Q: A phenylalanine on a strand stands out on this site of the target, a VOC domain-containing protein. Which parts of the binder, a nanobody, meet it? Here are the two chains, each numbered sequentially from its first residue.
Target: MDWTLEVIVVPVSDLDRSKRFYEEQLGFKVDHDTTFSEDARVLQLTPPGSGCSIVMGKGIVKGEPGTLKGVQLVVSDLEKARAQLVERGVEVGEIVRMNEADGGSFIFFDDPDGNSWAVQEIKARATGGEWK
Starting nanobody: QVQLVESGGGLVQAGGSLRLSCAASGFTGNPLYHAWYRQAPGKEREWVAAIFVIFGTERYADSVKGRFTISRDNAKNTVYLQMNSLKPEDTAVYYCNVLVPRGGRDSEDYWGQGTQVTVSA

Co-folded model of the target and the binder:
């Protein structure tokens, strides 16, 4: 029996600002942006190639803005990914290289509310590695 | 095929109650939210209530707060709208709506055919 992580809730304070960040700066695809009322809105975006989406909302989602930590993305080419993020105005740290033998390479950034993200390089993903 | 079937509409006097049901079937994904909308003659469709599946958060349009309650029976995959203290202004066709996210794929927005609610003075 497979277990699939489908949705992660990202607590944010300003959906328009977060939509611009995730869509325009990170390149996530907007799946839905539904406004129910002035006080209720839901926004879903999916990272390219991901089977998991992020959801944020106004009046629907629980949690203090900026409290999501430790969510990790994977890309096949971290230097290229970092360059794209920098070009799009994301404040991204230097590439951190952990262990020469089998350590990963990582970059880190925050969204506008302080929710933190990591991006790890797995070069095998360029050739259809173990993850689909 | 995904199917949404509304029931429970009808004619009721002002101050009365009705309970709408929306039976959902055929989904291959897990719904993100269920919602009720309504459309009165000559007006645009308007949102009434929603229930967000992952948190169970309920939201209501101002015009129905305190009178309507949305709920979900996960075992039957059915959503309800309990409508109390009905007013003639609540007269409309009520539509069930479900959003099914397909993580990493296009999400799908489903609508039922509607059920008529008529509230007489």
């Amino acid at each position: 029996m497979d277990w699939t992580l489908e949705v992660i809730v990202v607590p944010v304070s300003d959906l328009d600002r977060s939509k611009r960040f995730y869509e325009e700066q990170l390149g996530f695809k907007v799946d839905h942006d539904t406004t129910f009322s002035e006080d209720a809105r839901v926004l879903q975006l999916t990272p390219p190639g991901s089977g998991c989406s992020i959801v944020m909302g106004k009046g629907i989602v629980k949690g203090e803005p900026g409290t999501l930590k430790g969510v990790q993305l994977v890309v096949s080419d971290l230097e290229k990914a970092r360059a794209q993020l920098v070009e799009r105005g994301v404040e991204v740290g230097e590439i951190v290289r952990m262990n020469e033998a089998d350590g990963g390479s990582f970059i880190f950034f925050d969204d506008p509310d302080g929710n933190s993200w990591a991006v790890q390089e797995i070069k095998a993903r360029a050739t259809g590695g173990e993850w689909k | 095929q995904v199917q949404l079937v509304e029931s429970g509409g009808g004619l009721v006097q002002a101050g009365g109650s009705l309970r709408l049901s929306c039976a959902a079937s055929g989904f291959t994904g897990n719904p993100l939210y269920h919602a009720w909308y309504r459309q009165a003659p000559g007006k645009e469709r308007e949102w009434v209530a929603a229930i967000f599946v992952i948190f169970g958060t309920e939201r209501y349009a101002d015009s129905v707060k305190g009178r309507f309650t949305i709920s979900r029976d996960n075992a039957k995959n059915t959503v309800y709208l309990q409508m109390n203290s009905l007013k003639p202004e609540d007269t409309a066709v009520y539509y069930c709506n479900v959003l099914v996210p397909r993580g990493g794929r296009d999400s799908e927005d489903y609508w039922g055919q509607g059920t008529q609610v008529t509230v007489s003075a």

A: That phenylalanine is F36 of the target. Three binder residues pack against it at the start: Y33 in CDR1, W47 in the framework and A50 in CDR2. Around it lie nonpolar target residues such as V9, V42, V55 and I60, with more polar ground at K29, H32 and Q44, which CDR3 reaches. The structures and the verdicts on binding discussed here are all computed; none is measured.

Q: The starting design is the first current lead. What does the first trial, F55->V/P101->I, change?

A: F55, in CDR2, packs on the target's V9 and V61, while P101, in CDR3, only grazes Q44. The pair is predicted to leave binding about where it was, so the current lead stays. V55 now packs on I60 instead, and I101 settles against Q44. R59 also gains contact with D39, and the backbone of G103 hydrogen-bonds to E6. Both replacements are nonpolar, so gains and losses may roughly cancel, but the pair can't be separated.

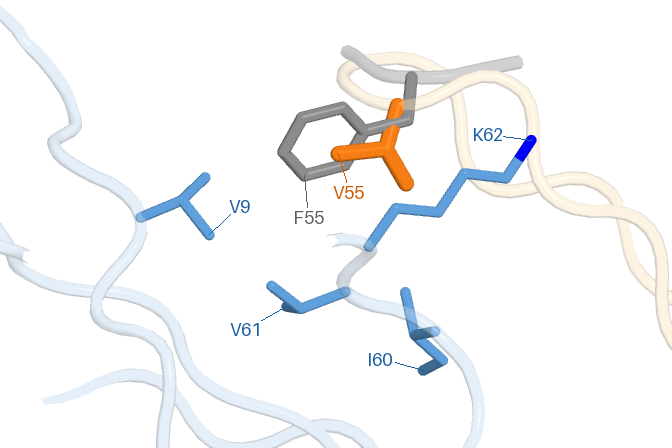
Close-up of F55->V, with the old side chain in gray, the new one in orange and target residues V9, I60, V61 and K62 in blue. Here and below, any dashes link polar atoms that lie close in one sampled model; only those that persist from model to model count as bonds in the text.

Q: Next is A50->T, also in CDR2. What does the alanine do?

A: A50 rests its small side chain against F36 of the target. The mutation is predicted to strengthen binding, and T50 carries forward in the new current lead. T50 packs on F36 as well, so the contacts don't explain the gain. Threonine is somewhat larger than alanine, and may simply cover more of the ring.

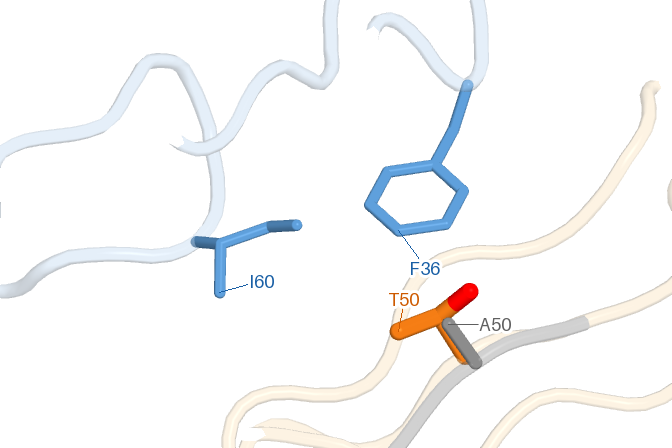
Close-up of A50->T, with target residues F36 and I60.

Q: And T57->N, a swap of one polar residue for another at the end of CDR2?

A: T57 both packs on the target's I60 and hydrogen-bonds to its backbone. With asparagine there, the design is less likely to bind, by the model, and the current lead stands. N57 hydrogen-bonds to the backbone of G59 and I60, yet no longer packs on I60. Elsewhere, F55 loses V61 while P101 gains V7. Asparagine lacks threonine's methyl group, which probably costs nonpolar contact with I60.

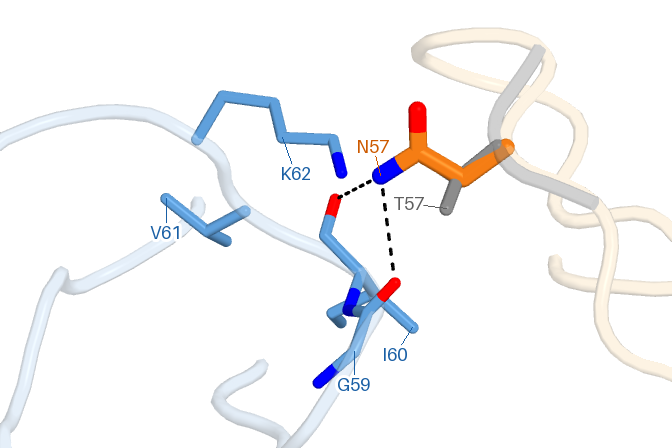
Close-up of T57->N, with target residues G59, I60, V61 and K62.

Q: Y33->R puts a long, charged side chain into CDR1. What is the tyrosine doing there?

A: In the current lead, Y33 packs on F36 and hydrogen-bonds to H32 of the target. The mutation is predicted to weaken binding severely, and it is dropped. The model finds no placement for R33 that can be trusted, so its contacts can't be read. Losing an aromatic ring beside F36 is the likeliest cause.

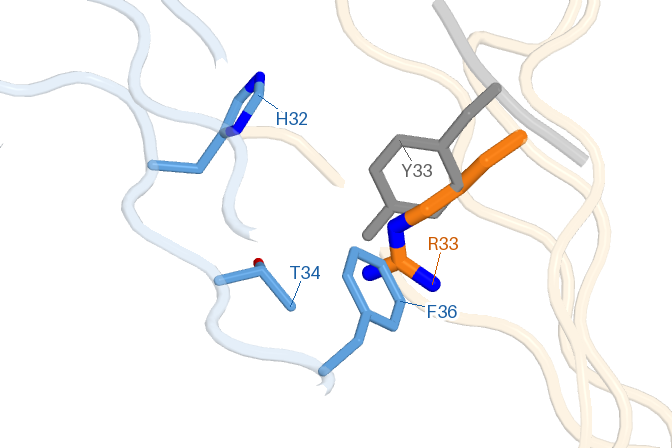
Close-up of Y33->R, with target residues H32, T34 and F36.

Q: What about the opposite charge at that position, paired with a second change: Y33->E/R59->H?

A: Y33 has the contacts just described. R59, in CDR2, packs on the target's A40 and G59 and hydrogen-bonds to the backbone of G59. By the model, the double mutant is far less likely to bind, and the current lead is kept. Neither new residue gets a reliable placement. E33 also removes the aromatic ring, which may matter most, but this trial can't tell its share from that of H59.

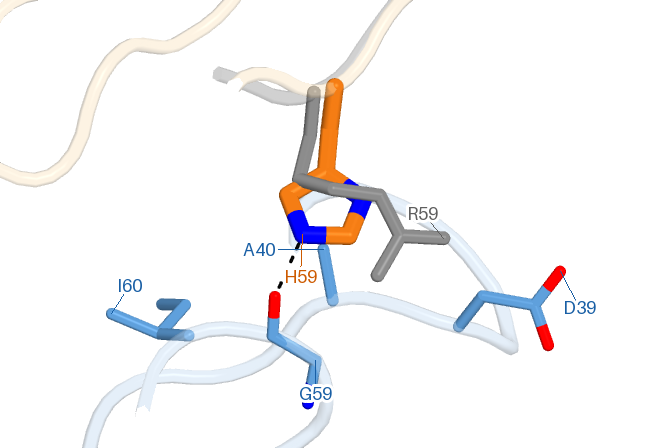
Close-up of R59->H, with target residues D39, A40, G59 and I60.

Q: Back to position 55, with F55->P/R102->N. What is at stake?

A: F55 now packs on V9, V61 and K62 of the target, and its backbone hydrogen-bonds to K62. R102, in CDR3, has no steady contact with the target. A weaker binder is predicted, so neither mutation is kept. P55 merely brushes I60, and N102 makes no steady contact either. The lost nonpolar contact at 55 is a plausible reason, though the two changes came together.

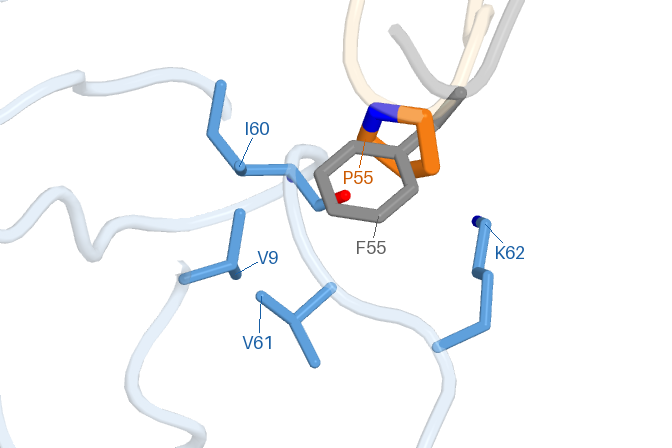
Close-up of F55->P, with target residues V9, I60, V61 and K62.

Q: Y33->H keeps an aromatic ring but makes it smaller. Does that suffice beside F36?

A: The tyrosine it replaces packs on F36 and hydrogen-bonds to H32. Histidine is predicted to weaken binding, though not as drastically as arginine, and the current lead remains. H33 still packs on F36 but loses the hydrogen bond to H32, and neighboring L32 lets go of V55. A smaller, more polar ring probably fills this spot less well.

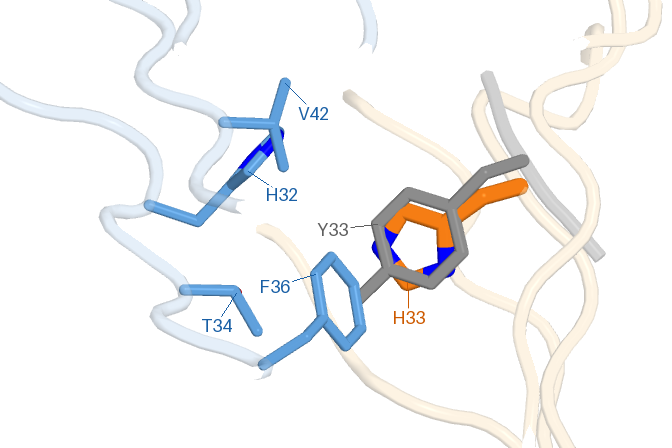
Close-up of Y33->H, with target residues H32, T34, F36 and V42.

Q: F55->I/G103->P changes CDR2 and CDR3 at once. What do the old residues touch?

A: F55 packs on V9, V61 and K62, with its backbone hydrogen bond to K62, while G103 hardly meets S50 and G51. The model expects this pair to bind better, and both mutations enter the new current lead. I55 keeps V9 and V61 but gives up K62. P103 packs on T46 and G51. I54 now reaches V7, P101 packs on Q44, and the backbone of G104 hydrogen-bonds to D31. Added nonpolar contact in CDR3 may help, but the credit can't be divided.

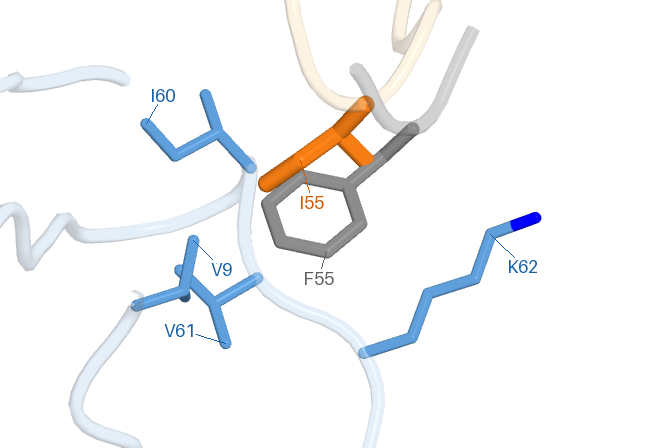
Close-up of F55->I, with target residues V9, I60, V61 and K62.

Q: Then N30->Y/I55->L. How different is leucine from isoleucine here?

A: I55 packs on V9 and V61, and N30, in CDR1, has no steady contact with the target. Together the mutations are predicted to weaken binding, and the current lead holds its place. Y30 finds no steady contact either, while L55 keeps V61 and loses V9. Leucine is as nonpolar as isoleucine but branches differently, so shape may matter at 55; the change at 30 leaves that uncertain.

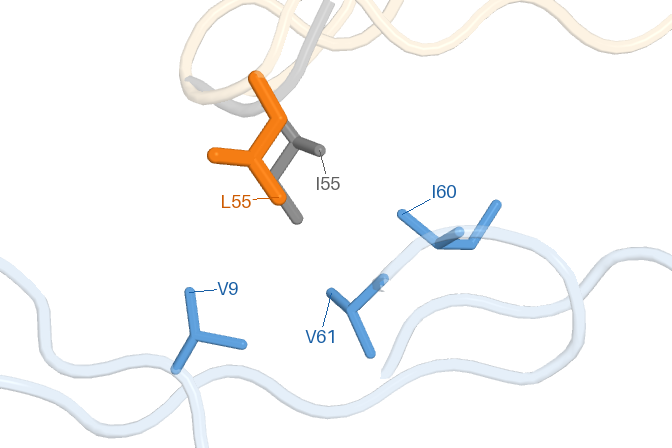
Close-up of I55->L, with target residues V9, I60 and V61.

Q: What happens with S107->R, near the end of CDR3?

A: S107 is small, and its side chain hydrogen-bonds to the backbone of the target's D31. Arginine makes the design less likely to bind, by the model, so serine stays. R107 has no steady contact with the target. Other contacts go too: Y33 with H32, I55 with V9, and the G104 backbone with D31. The much larger, charged side chain may be hard to accommodate.

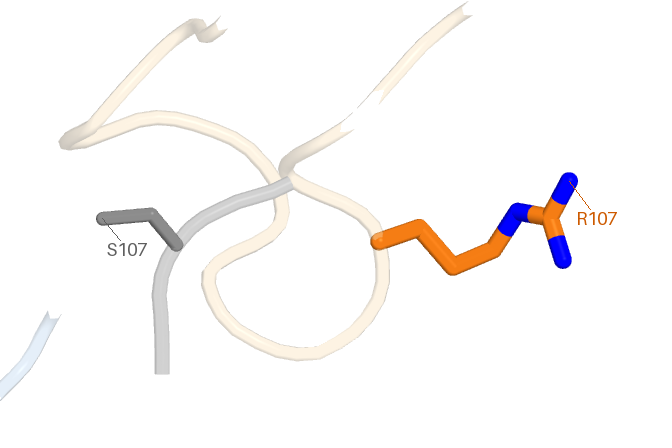
Close-up of S107->R, with the old binder laid onto the new pose and no target residue close enough to be drawn.

Q: Y33->V is nonpolar, but has no ring. What does it replace this time?

A: In the current lead, Y33 packs on F36 and V42 and hydrogen-bonds to H32 and T34. The predicted loss of binding is large, and the mutation is rejected. V33 still packs on F36 but loses the other contacts, and L32 loses V42. Being nonpolar is evidently not enough for the model; the missing ring and hydroxyl are the likely reason.

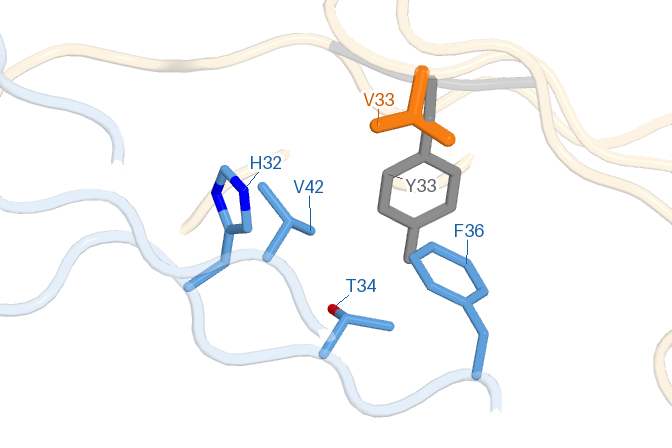
Close-up of Y33->V, with target residues H32, T34, F36 and V42.

Q: And R105->K, one positive charge for another in CDR3?

A: R105 sits at the rim of the contact, only just reaching K29 and D31 of the target. Predicted binding is essentially unchanged, and the current lead keeps its arginine. K105 has the same marginal contacts. Equal charge and little contact probably explain the indifference.

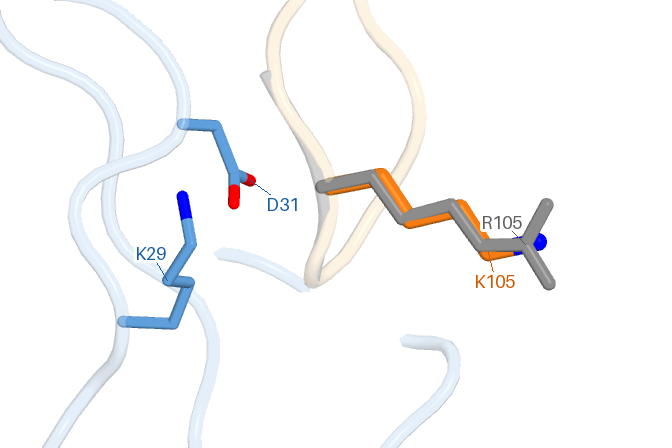
Close-up of R105->K, with target residues K29 and D31.

Q: L99->V trims a nonpolar side chain in CDR3. What does the leucine touch?

A: It packs on H32 of the target. The shorter side chain is predicted to strengthen binding, and V99 joins the current lead. V99 still packs on H32, which L32 now reaches too. S107 hydrogen-bonds to H32, giving up its side chain's bond to the backbone of D31. Perhaps the smaller valine leaves its neighbors more room around H32.

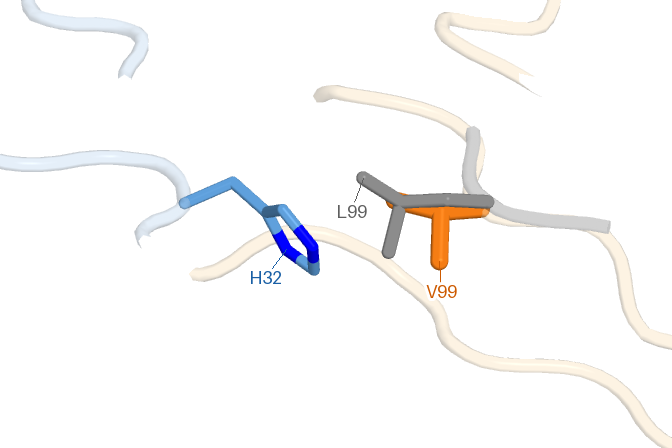
Close-up of L99->V, with target residue H32.

Q: With V99 in place, R105->K is tried again. Has the arginine's position changed?

A: No, it still only skims K29 and D31. Once more the model sees no real difference in binding, and R105 stays. K105 comes near D31 alone. The charge is again the same, and there is little contact to lose.

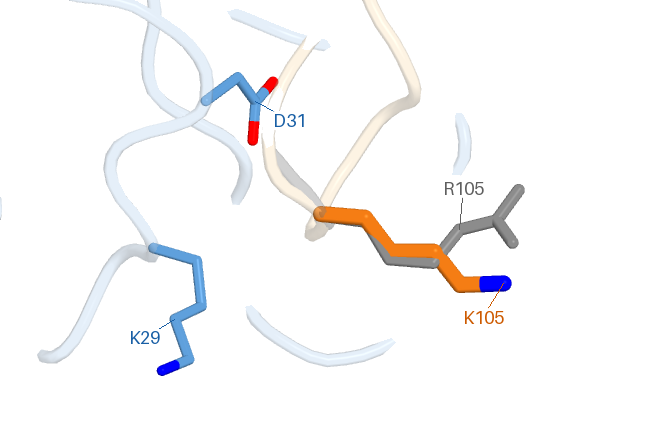
Close-up of R105->K in the later lead, with target residues K29 and D31.

Q: F52->W enlarges an aromatic residue in the middle of CDR2. What does F52 hold?

A: It packs on F36, V42 and I60 of the target. Tryptophan is predicted to weaken binding, so phenylalanine remains. W52 keeps V42 and I60 but loses F36, and R59 loses its hydrogen bond to the backbone of D39. The bulkier ring system may not fit the space as well.

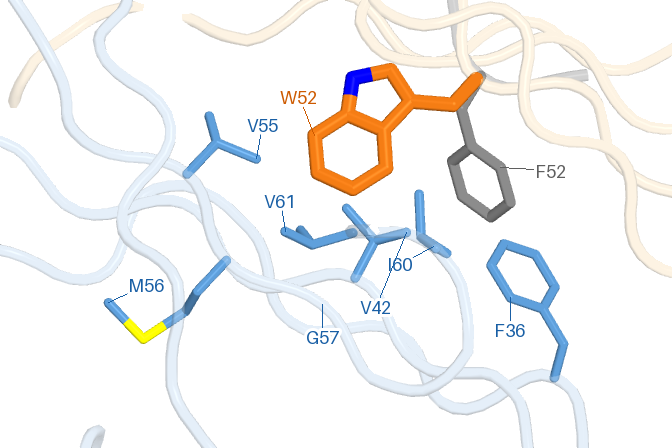
Close-up of F52->W, with target residues F36, V42, V55, M56, G57, I60 and V61.

Q: S107->R also returns on the current lead. What would it displace now?

A: S107 packs on H32 and hydrogen-bonds to it, and its backbone pairs with that of D31. The design is again less likely to bind, by the model, and the mutation is not kept. R107 packs on H32, but both hydrogen bonds are gone. Size and charge remain the probable problem.

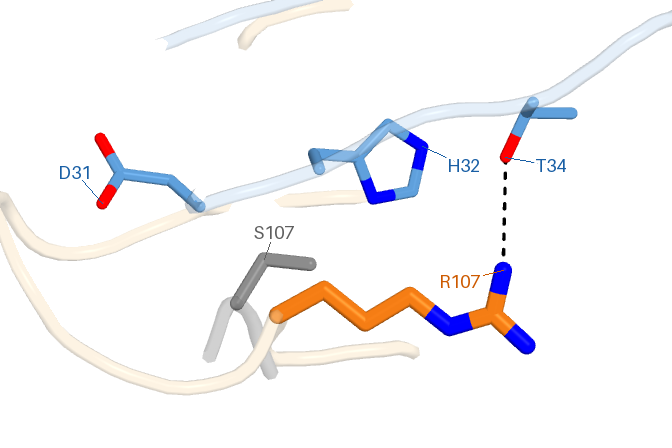
Close-up of S107->R in the later lead, with target residues D31, H32 and T34.

Q: S107->N is uncharged and closer in size to serine. What does it do with the same contacts?

A: It starts from that serine's packing and hydrogen bonds with H32, and its backbone bond with D31. Here, too, weaker binding is predicted, and S107 stays. N107 packs on H32 but makes neither hydrogen bond. Since asparagine is polar too, its larger size may be what counts.

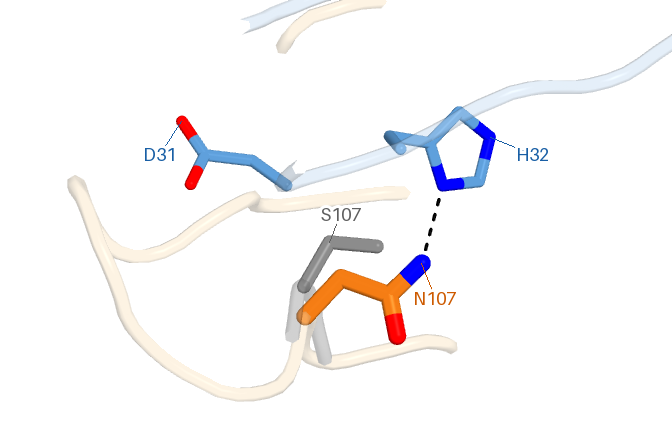
Close-up of S107->N, with target residues D31 and H32.

Q: Which design is the overall best, then?

A: It is the lead that carries A50->T, F55->I, G103->P and L99->V. It is predicted to bind far better than the starting design, with moderate confidence in its modelled interface.
Final nanobody: QVQLVESGGGLVQAGGSLRLSCAASGFTGNPLYHAWYRQAPGKEREWVATIFVIIGTERYADSVKGRFTISRDNAKNTVYLQMNSLKPEDTAVYYCNVVVPRPGRDSEDYWGQGTQVTVSA

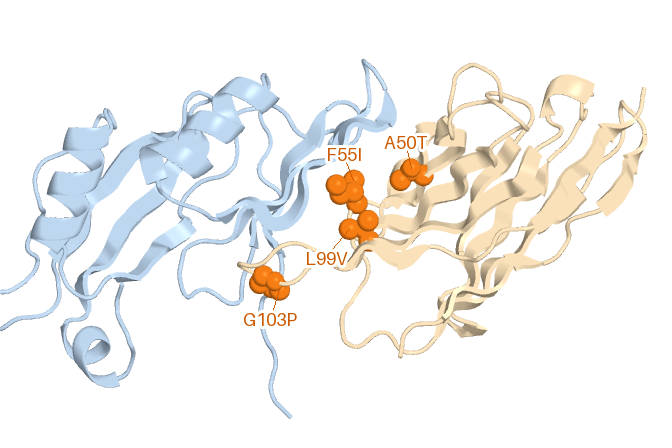
The whole final complex, with the target in pale blue, the binder in pale orange and the side chains that differ from the start as orange spheres.

Q: What does this target want from a binder?

A: Around F36, the predictions favor a tyrosine at 33: histidine is worse, and valine and arginine are far worse, as is glutamate alongside a change at 59. They favor threonine over alanine at 50, and phenylalanine over tryptophan at 52. W47 also packs on F36, but is untested.

Along V9, I60 and V61, position 55 seems to suit a nonpolar side chain. Isoleucine is in the best design, though every change there came with another, so its own share is unknown. At 57, threonine, which both packs and hydrogen-bonds, is favored over asparagine.

Near H32 and D31, the predictions favor a compact CDR3: valine over leucine at 99, and serine over arginine or asparagine at 107. Proline at 103 is promising but was tested only together with isoleucine at 55. D106 forms a salt bridge with K29, so a negative charge makes sense there, though no trial checks it. Position 105 tolerates either arginine or lysine.

What to avoid, then, is losing the tyrosine at 33, or putting bulk at 52 or 107.